# A helical minibinder against a DjlA-type domain

The starting design was a 65-residue minibinder that laid two helices against its target, a co-chaperone DjlA N-terminal domain-containing protein from Flavobacteriales. All structures and outcomes described here were computed, and none was tested in the laboratory.

Target sequence: MSHADAFLGGDHAKAKSHIRNLIRIANADGNMDEKEYKLLIRIARKFELSEEDVKDVMEHIDSYTFSPPANKEDRNLQLYNLGRMVMADGVQDDAEISKINRFAIGLGYSSGYASELVEKVISMINEGFASDDAIDAIQQFVDSKS

Starting design: STEAMEEEMAKRLDHLYDVASYSQLQAFIKLSLEFLDQVDAGNEEGAAKGFKAVVAKYDEIIAAQ

Predicted starting complex, target first:
Amino acid sequence: MSHADAFLGGDHAKAKSHIRNLIRIANADGNMDEKEYKLLIRIARKFELSEEDVKDVMEHIDSYTFSPPANKEDRNLQLYNLGRMVMADGVQDDAEISKINRFAIGLGYSSGYASELVEKVISMINEGFASDDAIDAIQQFVDSKS
Amino acid sequence: STEAMEEEMAKRLDHLYDVASYSQLQAFIKLSLEFLDQVDAGNEEGAAKGFKAVVAKYDEIIAAQ
């Protein structure tokens, strides 16, 4: 198996989709600070992407097709990672929070609770939740609204 | 209202995670995000057109099951 085949064959492409979404949110106001960039690289490494891969995505952001979460667990992970990007410098821009809210609705979270869900995600980040625990808490929150 | 359209879009997508292929999800979510962009821009005509596209894509996906 070549690296190109692994790159094109799913998990690598899905990883690039997550990174692309994070870049779009972090770059919503045209700026990405050093703390956001370092966090982006740390997240990318968890998906087996190099810094070179991240720079390529950033340089060609408009040429990448949006790749959605494959399931609800992935959706919850993506939302959690978006929250982590917002929180990376410790200062939350209202425009970034608003963009995350709209993105959550676009991923299928109800508009009636999306804002509350995003605030819960930020709270969990501040409390130091592990990613797996946050993903489960997101799903429990969503289930409690039905 | 655009609020009702947004909720109807989100409900459809929530269901699609259970039944749609990955490529079908990709196509639907792309349209959903374009719709939300039109709502946020205050473009009522663009939002209505976008929502019709979202519903049409959903119906297409369901019919293909």

Binder helix 1 ran along the target's stretch from Arg102 to Ser111 and reached its basic pair, Lys72 and Arg75. Helix 2 lay against the target loop from Phe66 to Ala70 and continued toward Arg102. Each variant carried one or two swaps in the binder and was compared with the working design, the best found up to that point.

## Helix 1 near the basic pair

D14N changed an aspartate that formed salt bridges with target Lys72 and Arg75. The predicted effect was stronger binding, and this variant became the working design. Asn14 packed on Lys72 and hydrogen-bonded to Arg75 and the Gly108 backbone. An amide can donate hydrogen bonds as well as accept them, which may have outweighed the lost charge.

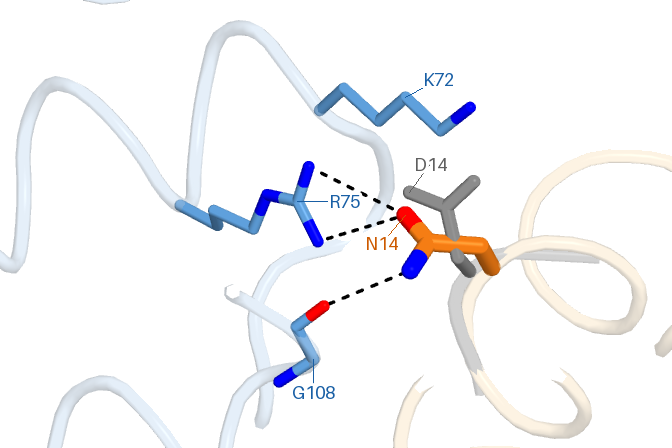
D14N beside target Lys72, Arg75 and Gly108, with the old side chain gray, the new one orange and target residues blue. Here and below, any dashes link polar atoms that lie close in one sampled model; only those that persist from model to model count as bonds in the text.

L13F enlarged a leucine that rested on target Leu107 and Gly108. In silico, it looked like a large downgrade. No reliable bound arrangement emerged, so the cause was hidden, though the ring may have fitted poorly among the binder residues then surrounding it.

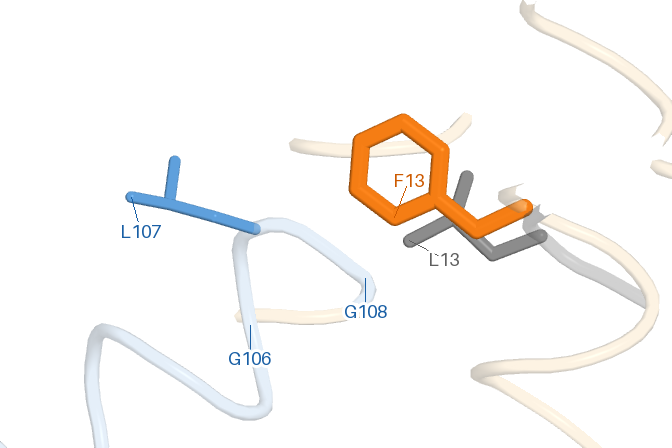
L13F with target Gly106, Leu107 and Gly108.

## Helix 2 and the proline loop

L25K put a charge in place of a leucine that only grazed target Pro68, Pro69 and Ala70. The binder was now predicted to bind less readily. Lys25 packed on Ala70 and hydrogen-bonded to its backbone, so the contacts offered no clear reason for the decline.

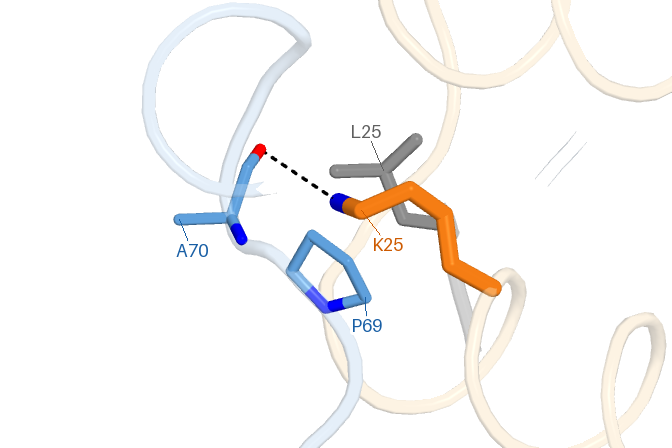
L25K next to target Pro69 and Ala70.

Y22F removed the hydroxyl from a tyrosine that packed on target Pro68 and Ala70 and hydrogen-bonded to the Pro68 backbone. For predicted binding, the swap was harmful. Phe22 kept the packing but lost the hydrogen bond, suggesting that the hydroxyl helped anchor the ring to this loop.

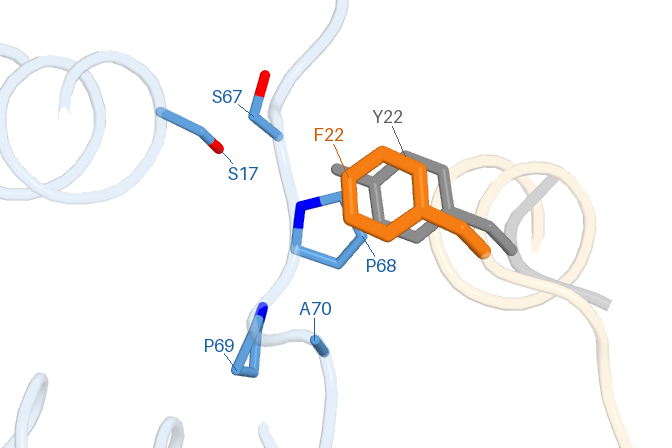
Y22F with target Ser67, Pro68, Pro69, Ala70 and Ser17.

## The stretch from Arg102 to Ser111

L13I + D40K changed the leucine on target Leu107 and Gly108, along with an aspartate salt-bridged to Arg102. When the pair was introduced into the working design, modelled binding was greatly weakened. The binder could not be placed with confidence. Lysine might have repelled Arg102, or isoleucine's branch might have disturbed the packing, and the two effects could not be separated.

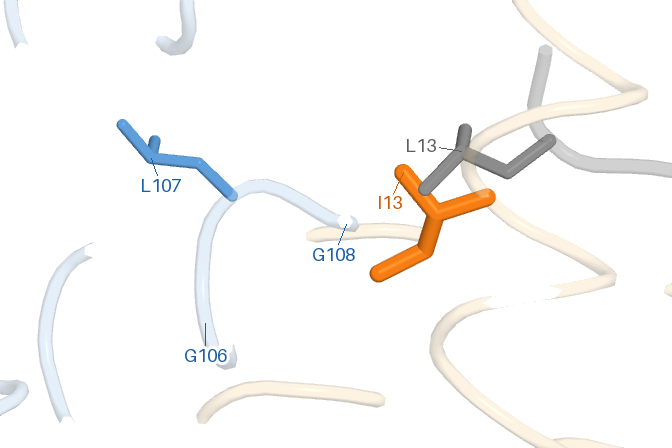
L13I, one of the two swaps, with target Gly106, Leu107 and Gly108.

A10I + N14V replaced an alanine lying on target Gly108 and the asparagine bonded to Arg75 and the Gly108 backbone. The predicted effect was much weaker binding. No dependable complex emerged. Valine cannot make side-chain hydrogen bonds, and both new residues branch close to the backbone, which suits a helix poorly, so either could have contributed.

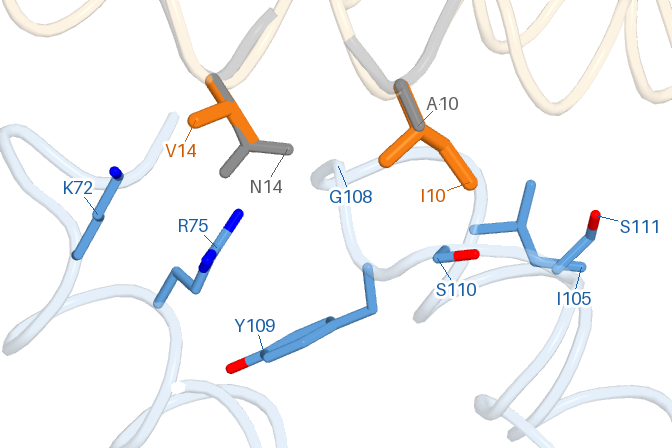
A10I + N14V, laid onto the earlier design's pose, with target Lys72, Arg75, Ile105 and Gly108 to Ser111.

E6A shortened a glutamate that formed a salt bridge with target Arg102. Checked computationally, it appeared to be a major step down. Ala6 merely brushed Ile105. Binder Asp37 picked up a salt bridge to Arg102, while Asp40 stopped packing against it. Position 6 apparently needed reach as well as a suitable end group.

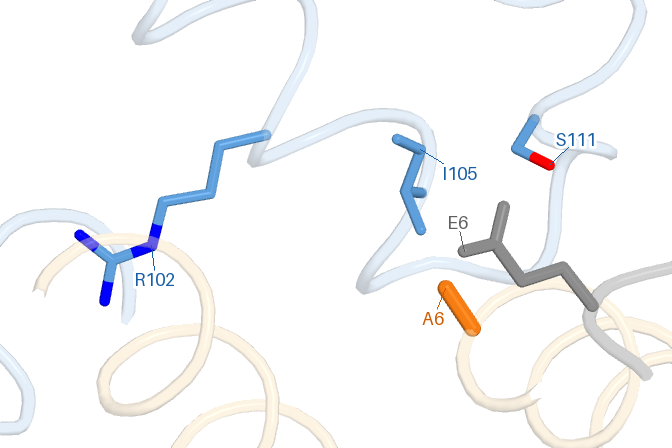
E6A with target Arg102, Ile105 and Ser111.

E6Y + Q26V changed the same glutamate, together with a glutamine that packed on target Pro68 and hydrogen-bonded to Thr65 and the Phe66 backbone. This variant was expected to bind less readily. Tyr6 packed on Ile105 and Ser111, Val26 retained only Pro68, and binder Met9 left Ile105. Polar contacts were lost at both positions, and the new packing seemingly did not compensate.

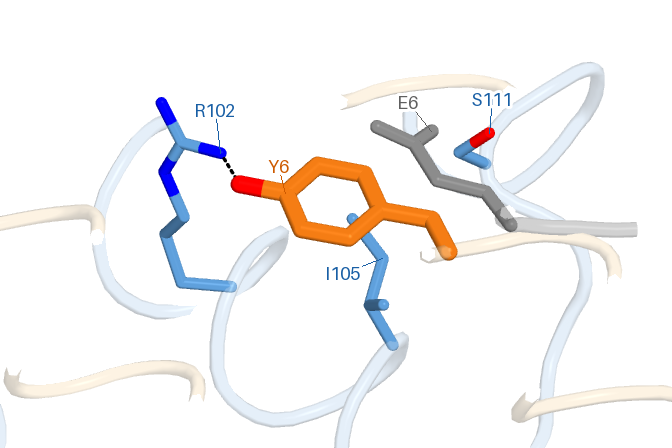
E6Y, from the paired variant, with target Arg102, Ile105 and Ser111.

E7K reversed the charge of a glutamate hydrogen-bonded to target Ser110. For binding, the computed effect was unfavorable. Lys7 made only glancing contact with Ser110, Ser111 and Gly112. A carboxylate can accept hydrogen bonds from serine hydroxyls and backbone amides, a role that lysine probably could not fill.

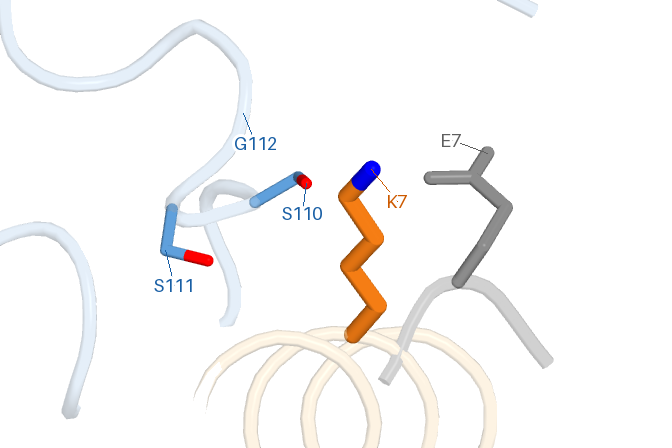
E7K near target Ser110, Ser111 and Gly112.

## The surface around Phe66 and Leu107

L13F + L33F enlarged two leucines, the first on target Leu107 and Gly108 and the second on Gly106. With both introduced, predicted binding improved, and this became the working design. Phe13 packed on Leu107, while Phe33 spanned Phe66, Phe103 and Gly106. Helix 1 also traded contacts, gaining some at Ser110 and Ser111 but losing others, including Glu6's salt bridge.

L13F alone had fared very poorly in the same background, so adding Phe33 changed its fate, perhaps by seating the binder against the target's aromatic rings. L33F was never tried alone, leaving open whether Phe13 added anything.

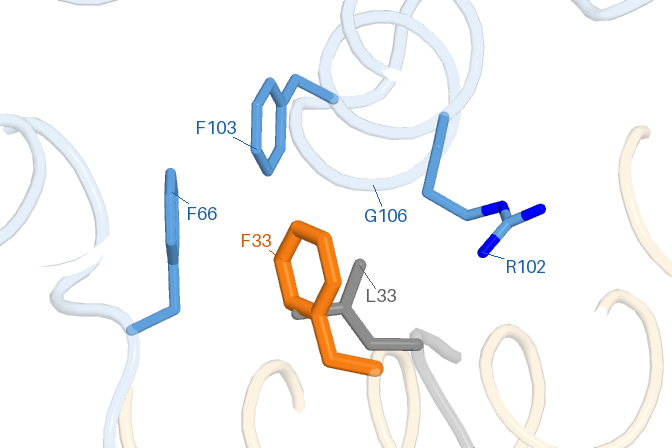
L33F, one half of the pair, with target Phe66, Arg102, Phe103 and Gly106.

L25K + I29S made two hydrophobic positions polar. Leu25 by then packed on target Pro68, and Ile29 on Phe66 and Pro68. The expected result was stronger binding, and both swaps were carried into the working design. Lys25 hardly met the loop, while Ser29 kept isoleucine's partners. Glu6 regained its salt bridge, Met9 returned to Ile105 and Phe13 reached Gly106, although Asn14 lost its bond to Gly108.

A smaller residue at position 29 may have let the helices settle around the new rings. L25K had been unfavorable earlier, but the background had since changed, so neither swap could take sole credit.

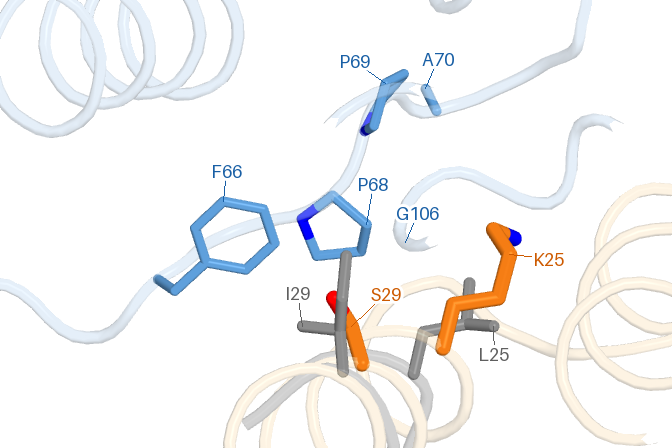
L25K + I29S with target Phe66, Pro68, Pro69, Ala70 and Gly106.

Y17W + L36K altered a tyrosine that packed on target Pro69, Asn71, Lys72 and Arg75 and hydrogen-bonded to the Leu107 backbone, plus a leucine at the fringe of Arg102, Ile105 and Gly106. In silico, the pair looked like a severe downgrade. No trustworthy placement was found. Tryptophan lacks the hydroxyl and may have been too broad, while lysine would have brought positive charge near Arg102.

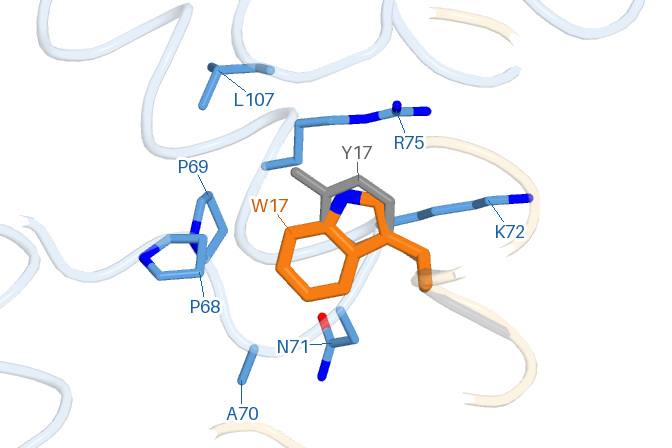
Y17W, from the variant laid onto the earlier design's pose, with target Pro68 to Lys72, Arg75 and Leu107.

N14Q + F33T lengthened the asparagine bonded to target Arg75 and shrank the ring that covered Phe66, Phe103 and Gly106. The binder was now predicted to bind far less readily. Gln14 lost the Arg75 bond and only skimmed Gly108, Tyr113 and Val142, while Thr33 scarcely reached Phe66. Binder Ala10 lost Gly108 and Tyr17 lost Pro69, suggesting a wider loosening that either swap could have begun.

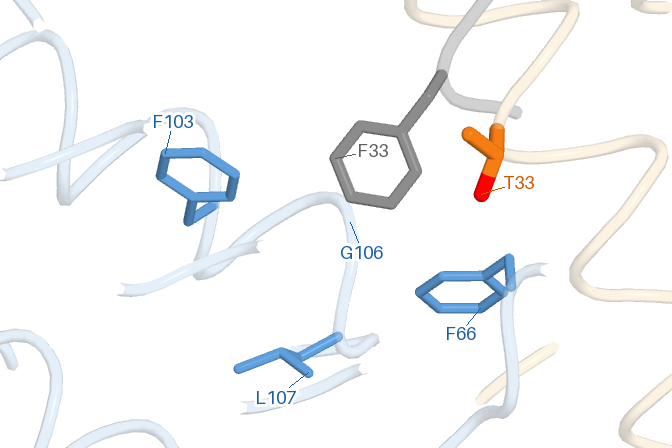
F33T, one of the two swaps, with target Phe66, Phe103, Gly106 and Leu107.

## The flanking loops

E7D + L36Q shortened the glutamate hydrogen-bonded to target Ser110 and Ser111 and replaced the leucine lying loosely by Arg102, Ile105 and Gly106. For modelled binding, the pair was detrimental. Asp7 kept the hydrogen bonds, and Gln36 added one to the Arg102 backbone, so the contacts did not explain the result. Aspartate's weaker preference for helices was one possible cost.

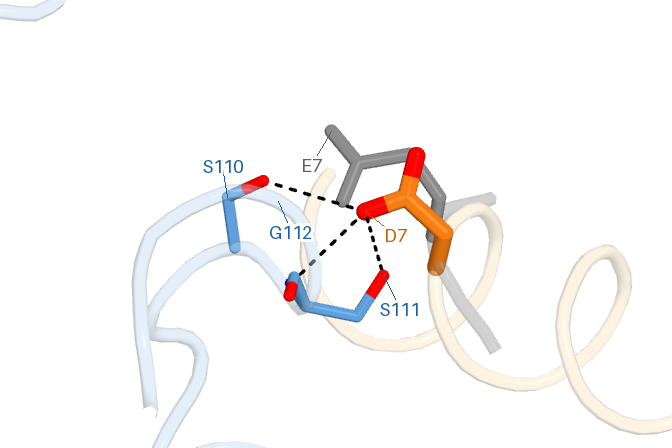
E7D, from the paired variant, with target Ser110, Ser111 and Gly112.

A10I + Q26K changed the alanine on target Gly108 and the glutamine on Pro68. When these swaps entered the working design, predicted binding was weakened. Ile10 touched Ile105 and Gly108 through Ser111, and Lys26 stayed on Pro68. Asn14 regained its Gly108 bond, but Glu7 lost packing on Ser110, Phe13 left Gly108, and binder Asp18 lost a salt bridge to Lys72. Isoleucine may have wedged helix 1 out of position, though its effect was not isolated.

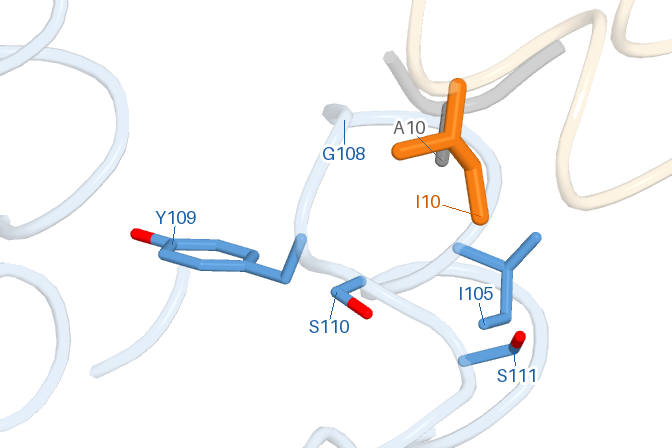
A10I, one half of the pair, with target Ile105 and Gly108 to Ser111.

K25Y placed a ring where lysine had only skirted target Pro68, Pro69 and Ala70. The predicted effect was weaker binding. Tyr25 packed on Pro68 and Ala70 and hydrogen-bonded to the backbones of Pro69 and Ala70, but binder Tyr17 lost Pro69. The added contacts may have come at the expense of a better-placed neighbor.

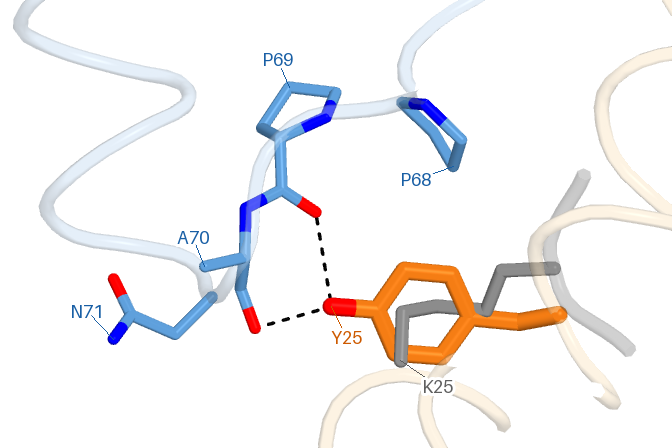
K25Y with target Pro68, Pro69, Ala70 and Asn71.

## What this target wants from a binder

The best design carried L13F + D14N in helix 1 and L25K + I29S + L33F in helix 2. It was predicted to bind far better than the starting design, with a confidently modelled interface.

Final design: STEAMEEEMAKRFNHLYDVASYSQKQAFSKLSFEFLDQVDAGNEEGAAKGFKAVVAKYDEIIAAQ

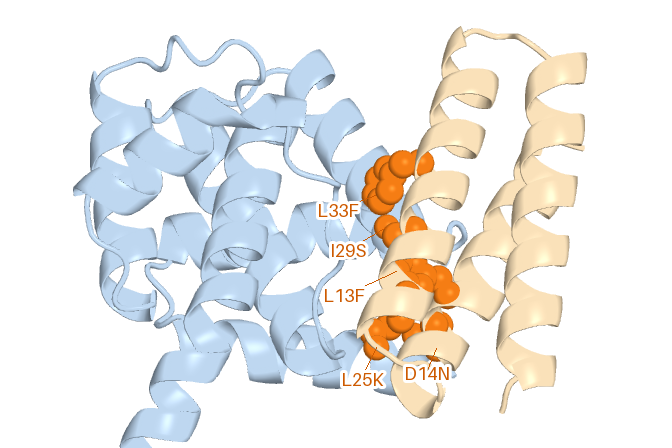
The whole final complex, with the target pale blue, the binder pale orange and side chains that differ from the start as orange spheres.

The predictions favored an aromatic center, with binder Phe33 against target Phe66 and Phe103, and Phe13 across Gly106 to Gly108, the latter only in company with Phe33. Small residues sat alongside, Ala10 on Gly108 and Ser29 on Phe66 and Pro68. Tyr17 and Tyr22 both bonded to target backbone, although only the hydroxyl of Tyr22 was tested separately.

Around this center, the predictions favored polar side chains of particular lengths: Glu6 toward target Arg102, Glu7 at Ser110 and Ser111, and neutral Asn14 at Arg75. Binder Asp18 and Asp40 supplied further salt bridges to Lys72 and Arg102.

They disfavored alanine at position 6, lysine at 7, phenylalanine at 22 and tyrosine at 25. Paired swaps also cast suspicion on bulk at 10, a small residue at 33 and positive charge near Arg102. Extra contacts did not reliably improve predicted binding, so each side chain was best judged together with its neighbors.